# Minibinder design against an IS30-like HTH domain

The target is a transposase IS30-like HTH domain-containing protein from Actinomycetes.

Target sequence: MPKTIPRGAHLHGLKEAAAVVGMTPQGFIKAGTPEPDVWINDTRGWTTETLHEWQRTRPRGRRTLTDELRARILAMHEEGRSIAETAAACQVSKSTVARVRADARA

Starting binder: SEEEEDAAYAEMASAAQTGDTSLLPPFASFFINKIVDFFNNGGSSSFGSGDFDDILDDLIDMMDYMKKKSPPFFEKFIKALQ

Predicted starting complex, target first:
């Protein structure tokens, strides 16, 4: 879809974008970067507005462990997915994934 | 490595269930080393990084689990962190 960006808007690359939201580049990537406003070939660009909106609205803190979330964690375990992969997909800590898997085995 | 990390989390949860305190020093070192590695590998001067928040969330969630499963085990883990 075409995006409307004002003429002269400042666009941030990955390194600058991470700094705008107070993260390292690795941390920004791990948190799940927002959809870029622009691509210049293979280079992603974000406006400051997009970065600040993402920072205000992205999920923070722990999700409540419901029966449905527990079942999803266990389903990914049966698929052979790692604790790290499961934690990222379910947006819970690796420790939560480990305890759910251990409790199910007991 | 990811495999080693996955094994550590699995072992910690298992040890909390069984109350096996012999593994607590390595578990405490695991979290301390993650914190040290974060700062050595280009962490910011502030604690605002998503990677550091993830480490804290992991530690807090594991501590809550330990406390629920075995309060004596939890108390010994706290001493190993200090």
């Amino acid at each position: 879809m075409p995006k409307t960006i004002p003429r002269g808007a400042h666009l941030h690359g990955l390194k600058e974008a991470a700094a705008v939201v107070g993260m390292t580049p690795q941390g920004f990537i791990k948190a799940g970067t927002p959809e870029p406003d622009v691509w210049i070939n293979d280079t992603r660009g974000w406006t400051t507005e997009t970065l600040h909106e993402w920072q205000r609205t992205r999920p923070r803190g722990r999700r409540t462990l419901t029966d449905e979330l527990r079942a999803r964690i266990l389903a990914m375990h049966e698929e052979g997915r790692s604790i790290a992969e499961t934690a990222a997909a379910c947006q819970v800590s690796k420790s939560t994934v480990a305890r759910v898997r251990a409790d199910a085995r007991a | 490595s990811e495999e080693e990390e996955d094994a550590a989390y699995a072992e910690m949860a298992s040890a909390a269930q069984t109350g096996d305190t012999s593994l607590l020093p390595p578990f405490a070192s695991f979290f301390i080393n993650k914190i040290v590695d974060f700062f050595n590998n280009g962490g910011s001067s502030s604690f605002g990084s998503g990677d550091f928040d993830d480490i804290l969330d992991d530690l807090i969630d594991m501590m809550d689990y330990m406390k629920k499963k075995s309060p004596p085990f939890f108390e010994k883990f706290i001493k190993a962190l200090q």

All structures and outcomes here are computed predictions, and none comes from an experiment.

## The helices facing target residues 82–105

Round 1 makes A10E/Q17E in binder helix 1. A10 only grazes target I83 and A98, while Q17 packs against target A102 and hydrogen-bonds to its backbone and to D103. Predicted binding is weaker. E10 gains a salt bridge to target R101, but E17 loses the glutamine's contacts and puts a negative charge beside D103. That repulsion may outweigh the new bridge.

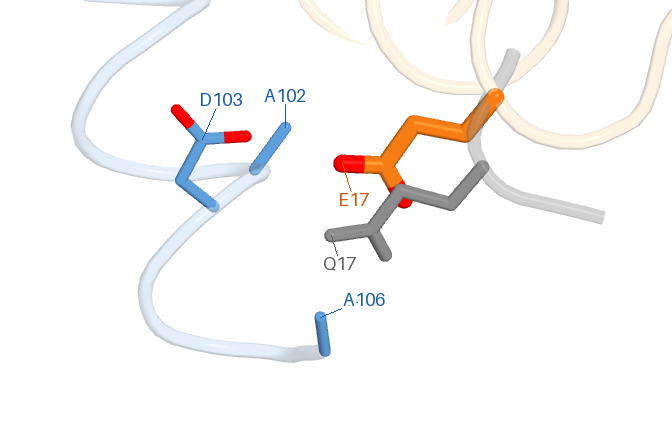
Q17E near target A102, D103 and A106, with the old side chain in gray, the new one in orange and target residues in blue. Only one of the repeated predictions is pictured each time, with dashes for its possible hydrogen bonds; the text goes by what most predictions agree on, which may be fewer bonds.

Round 2 tests K69L, replacing a helix 3 lysine that forms a salt bridge with target D103. The variant is a poorer predicted binder and cannot be placed on the target with confidence. Leucine has no charge to offer the aspartate, which suggests that this pairing helps hold the interface together.

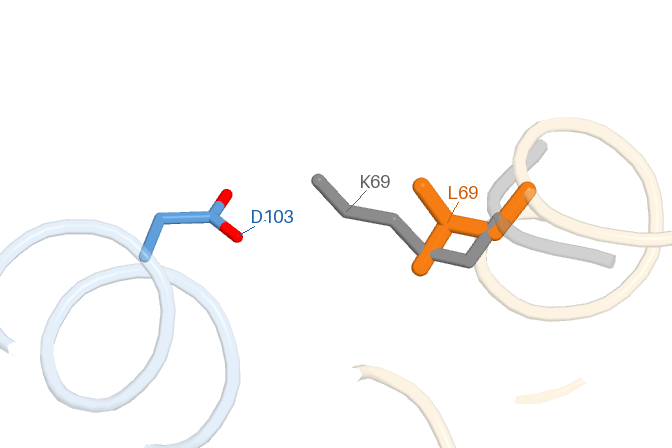
K69L beside target D103, with the variant laid onto the earlier pose.

Round 3 combines A13G/D57G. In helix 1, A13 rests against target A98, and in helix 3, D57 brushes target S93. The pair comes out far behind in the prediction, with no reliable binding geometry. Glycine removes the methyl group that meets A98 and tends to destabilize helices, so packing, folding or both may suffer.

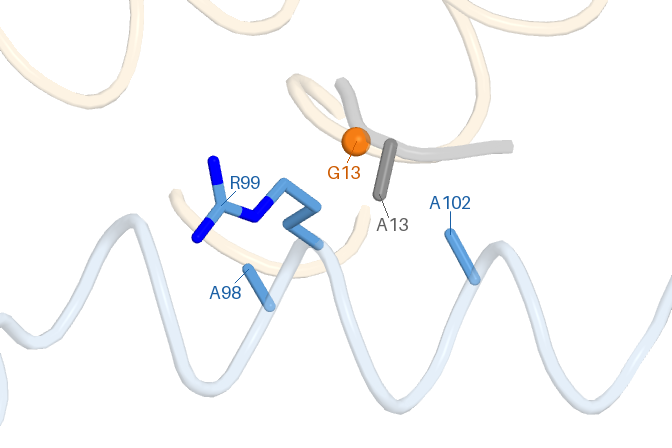
A13G with target A98, R99 and A102.

Round 4 introduces D6T/Y9H in helix 1. D6 packs against target S82 and I83 and hydrogen-bonds to the I83 backbone, while Y9 lies against target K94 and S95. Predicted binding is greatly reduced, and the binder's placement becomes uncertain. Threonine may not reproduce the aspartate's backbone bond, and histidine offers a smaller ring for packing. Either could be responsible.

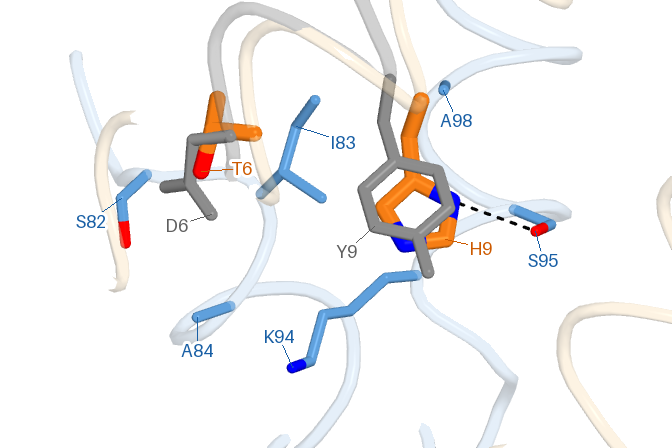
D6T/Y9H with target S82, I83, A84, K94, S95 and A98.

Round 5 tries K34Y/D54E. K34, in helix 2, sits near the like-charged target K94, and D54, in helix 3, has no steady contact with the target. The variant is inferior by the score and lacks a dependable pose. The original contacts do not explain this, since neither residue appeared to make a favorable one.

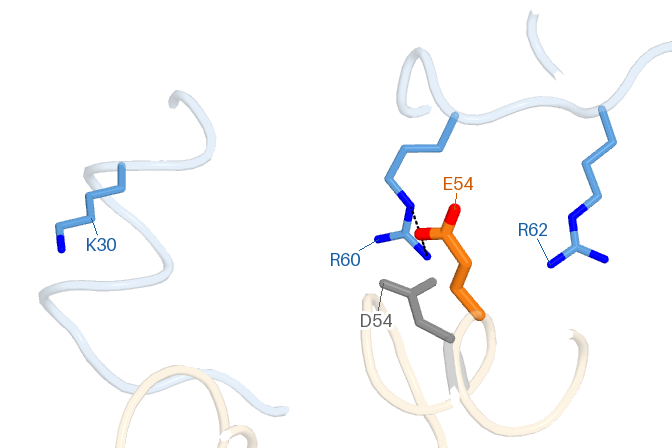
D54E with target K30, R60 and R62.

Round 6 makes A10D/D57N, at two binder positions that lightly touch the target: A10 at I83 and A98, and D57 at S93. Predicted binding is stronger, and this becomes the best design so far. D10 forms a salt bridge with target R101, while N57 just reaches target R62. Elsewhere, binder Y9 adds packing on I83, S14 hydrogen-bonds to R105, and D58 adds a hydrogen bond to S95. The bridge is a plausible contributor, though neither change is tested alone. E10 made the same bridge in round 1, where Q17E may have masked a benefit.

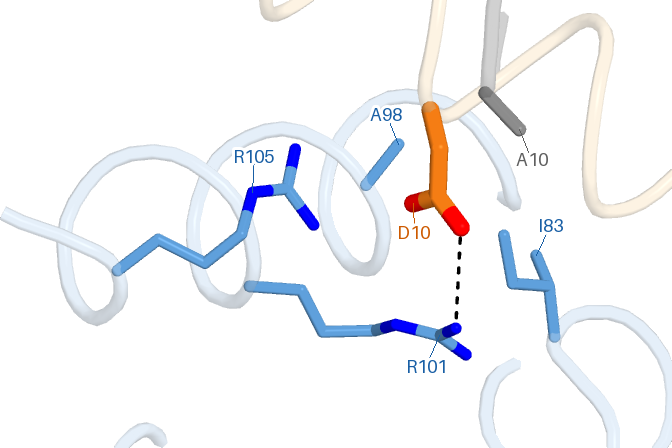
A10D with target I83, A98, R101 and R105.

Round 7 applies E2A/D58N to this new design. Binder E2 packs against and hydrogen-bonds to target S82, and binder D58 makes hydrogen bonds to the K94 and S95 backbone and to the S95 side chain. Predicted binding is reduced. The pose shifts, A2 has no lasting contact, and binder Y9 leaves I83. N58 keeps the backbone bonds but loses the one to the serine side chain. A charged carboxylate may suit this start of a target helix better than an amide, although the loss at S82 could matter as much.

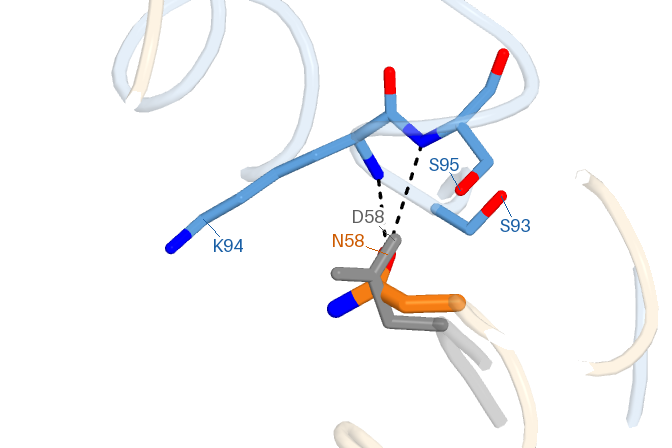
D58N with target S93, K94 and S95.

Round 8 tests Y9D/D10G. Binder Y9 now packs on target I83, K94 and S95, and D10 pairs with target R101. This is a much poorer predicted binder, and no trustworthy pose emerges. Removing an aromatic ring and a salt bridge together, while putting glycine in a helix, probably strips helix 1 of much of its hold.

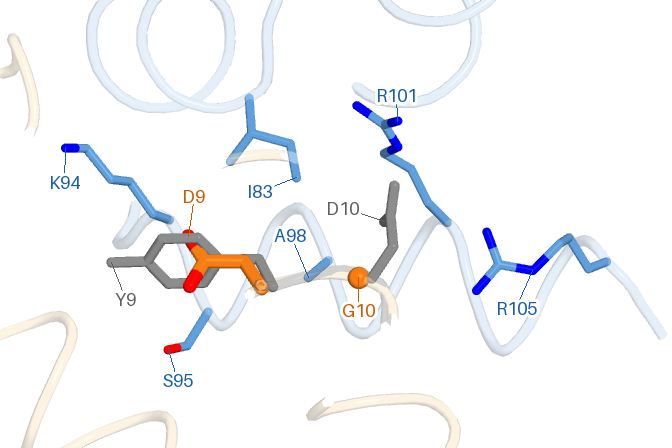
Y9D/D10G laid onto the earlier pose, with target I83, K94, S95, A98, R101 and R105.

Round 9 pairs K34D/D61Q. Binder K34 is still close to target K94, while D61, in helix 3, packs against and hydrogen-bonds to target S93. Predicted binding is far weaker, and the complex is no longer modelled with confidence. The longer, neutral glutamine may fit poorly against S93, but the charge reversal at position 34 could also carry a cost.

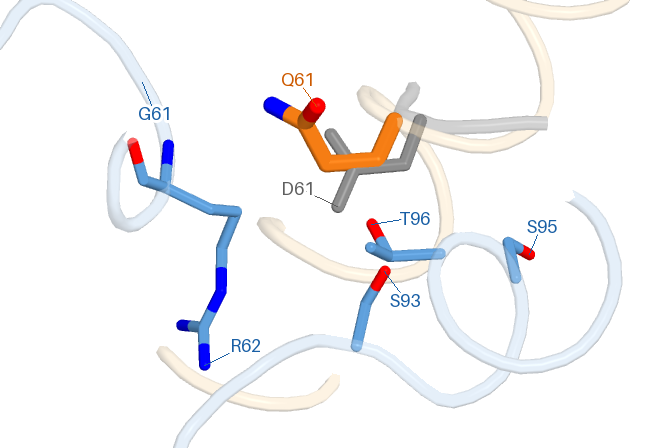
D61Q laid onto the earlier pose, with target G61, R62, S93, S95 and T96.

## The binder loop and helix 3

Round 10 makes S44E at a loop position with no steady target contact. Predicted binding is essentially unchanged, and the change is not kept. E44 finds no regular partner either, so the added charge appears to have little to act on.

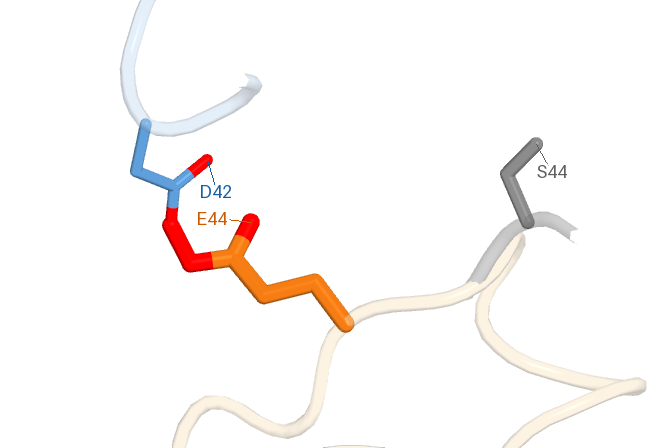
S44E and target D42, with the old binder laid onto the new pose.

Round 11 combines G50E/Y65A. G50, in the loop, grazes target K30, and Y65, in helix 3, packs on target R99 and D103 and hydrogen-bonds to D103. The variant comes out behind in the prediction. E50 forms a salt bridge with target K94, but A65 keeps only the R99 packing. The pose also moves, and binder E2 loses its hydrogen bond to S82. The tyrosine's ring and hydroxyl may be worth more than the added bridge.

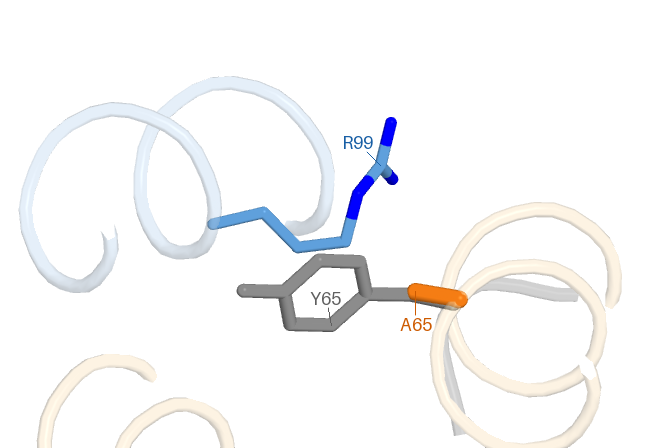
Y65A and target R99, with the old binder laid onto the new pose.

Round 12 introduces D58S/D61F, replacing the helix 3 aspartates that hydrogen-bond to target S93, K94 and S95. Predicted binding is sharply reduced, and the binder has no well-defined placement. Serine is shorter and uncharged, and phenylalanine is bulky and cannot hydrogen-bond through its side chain. With rounds 7 and 9, this suggests that the polar patch favors compact acidic residues.

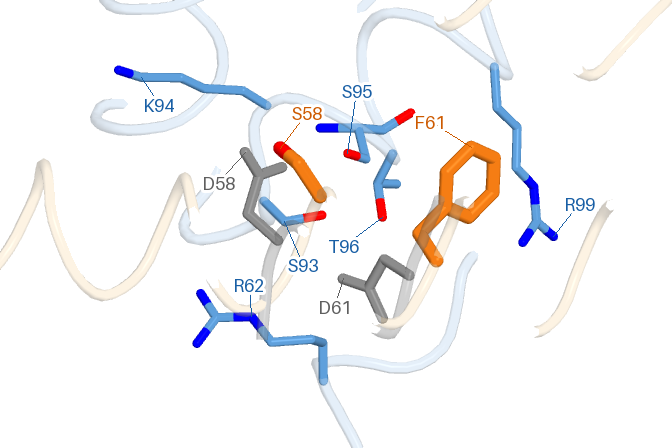
D58S/D61F laid onto the earlier pose, with target R62, S93, K94, S95, T96 and R99.

Round 13 tries F47G/S49D at two loop positions, neither in steady contact with the target. The variant is about level by the score and is not carried forward. D49 gains a salt bridge to target K94, while G47 remains without a partner. Either the bridge adds little here, or a more flexible loop offsets it.

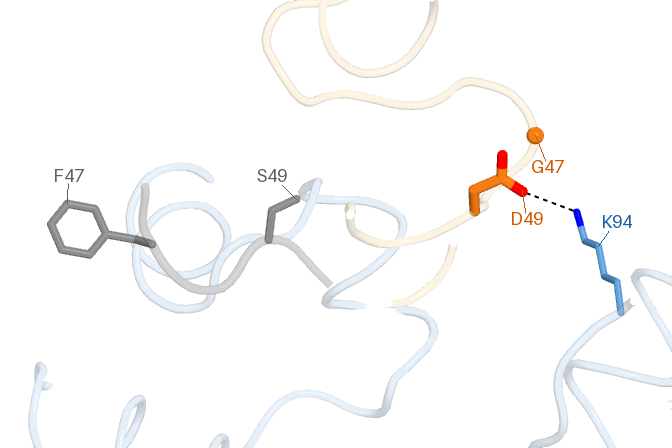
F47G/S49D and target K94, with the old binder laid onto the new pose.

Round 14 makes S45A/K68E. S45, in the loop, has no regular target contact, and K68, in helix 3, lies near the like-charged target R99. Predicted binding is improved, making this the best design so far. E68 forms a salt bridge with R99, and binder D61 gains one with target R62. Since A45 still makes no steady contact, turning repulsion into attraction at position 68 is the likelier explanation, though it is not isolated.

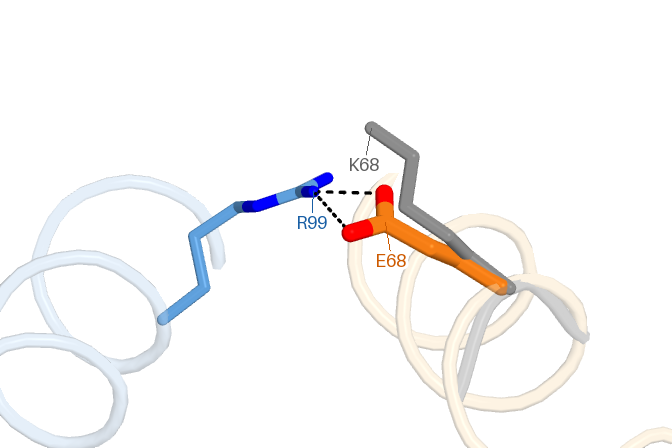
K68E and target R99, with the old binder laid onto the new pose.

## The ends of helix 1 and the surroundings of target K94

Round 15 applies E2R/Q17E to the round 14 design. Binder E2 contacts target S82, and Q17 packs on target A102 and hydrogen-bonds to its backbone. Predicted binding is weaker. R2 only skims S82 and target E85. E17 keeps the packing but loses the hydrogen bond and again sits near D103, while binder S14 loses its bond to R105. Unlike glutamine, glutamate cannot donate a hydrogen bond to a backbone carbonyl, which may contribute to both losses involving Q17E.

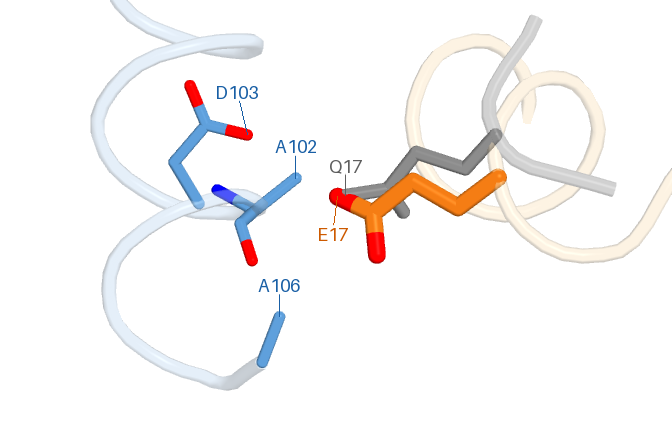
Q17E with target A102, D103 and A106.

Round 16 tests F47W/D53S. F47, in the loop, has no steady target contact, and D53, in helix 3, forms a salt bridge with target R60. Predicted binding is about the same, so neither change is kept. W47 makes no consistent contact, S53 scarcely reaches R60, and binder Y9 adds packing on target A98. The lost bridge seems dispensable in this setting, or is compensated.

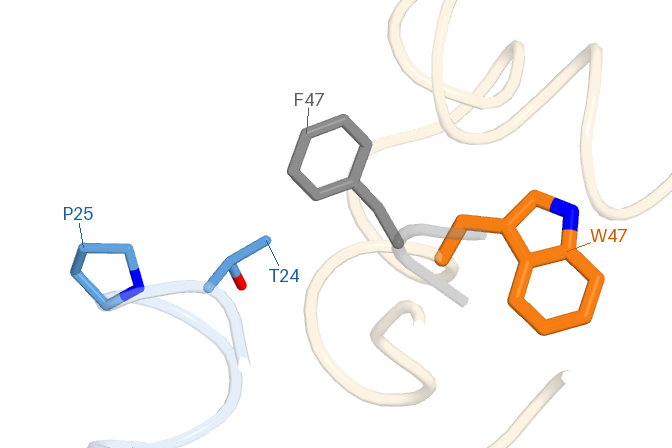
F47W with target T24 and P25.

Round 17 makes S49D alone, replacing a loop serine that has no regular partner on the target. The variant is a better predicted binder and becomes the best design so far. D49 pairs with target K94, and new salt bridges join binder D51 to target R60 and binder D54 to target R58. The added bridge may help settle this acidic stretch against the basic surface. The same bridge brought no net gain in round 13, perhaps because F47G accompanied it or because S45A/K68E was absent.

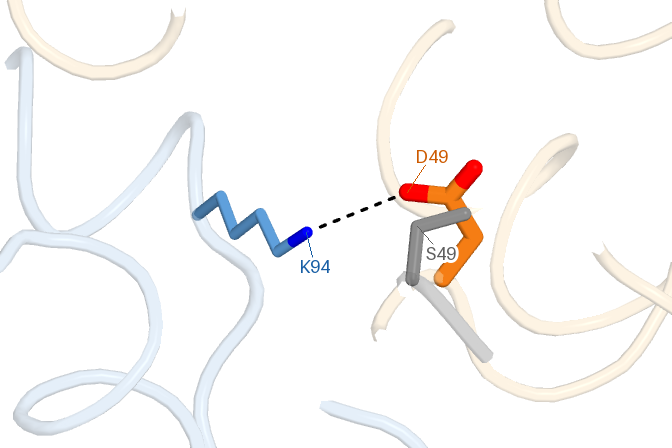
S49D and target K94, with the old binder laid onto the new pose.

Round 18 tries K34E on that design, reversing the charge of the helix 2 lysine near target K94. It comes out behind in the prediction. E34 makes no steady target contact, and binder D51 and D53 lose their contacts with target R60. All three variants that replace K34 fare worse, and this one isolates the position. The lysine may help organize the binder's own acidic surface, but the interface contacts do not establish that.

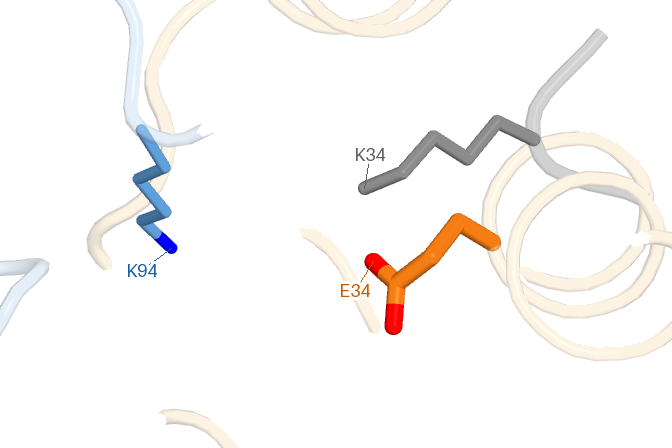
K34E with target K94.

## The assembled interface

The best design overall comes from round 17 and carries A10D/S45A/S49D/D57N/K68E. Its predicted binding is far stronger than that of the starting design, and its interface is modelled with confidence.

Final binder: SEEEEDAAYDEMASAAQTGDTSLLPPFASFFINKIVDFFNNGGSASFGDGDFDDILNDLIDMMDYMKEKSPPFFEKFIKALQ

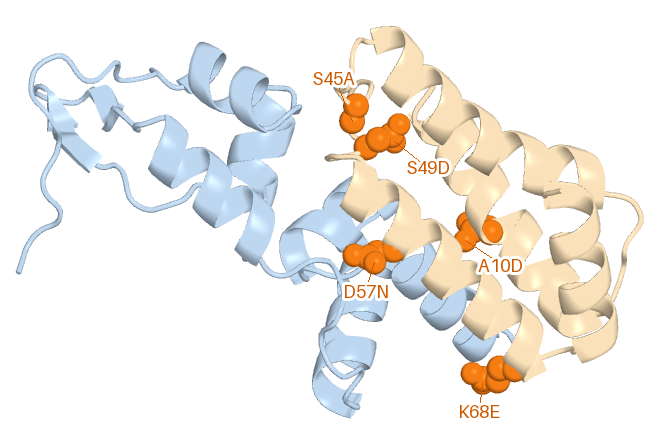
The final complex, with the target in pale blue, the binder in pale orange and side chains that differ from the start as orange spheres.

The predictions favor acidic side chains placed where they can reach the target's basic residues. Binder E5 and D49 meet K94, D10 meets R101, E68 meets R99, and D51 and D54 engage the target loop containing R58 and R60. Among these, only the benefit of D49 is shown by a single change. Target D103 calls for different chemistry, a lysine at binder position 69 and a hydrogen-bonding tyrosine at 65, with neutral Q17 nearby against A102.

The predictions also favor keeping the close-fitting polar and packing contacts. Binder E2 and D6 hold target S82 and I83, and the short carboxylates of D58 and D61 bond to target residues 93–96. Aromatic Y9 spans I83, K94, S95 and A98, while small A13 rests on A98 and M62 on S95.

Changes to avoid, mostly judged from paired substitutions, are glycine in the contacting helices, an acid at position 17, smaller residues at 9 or 65, and neutral replacements at 58, 61 or 69. Binder K34 is best retained despite its closeness to target K94, because an opposite charge that finds no partner there weakens predicted binding.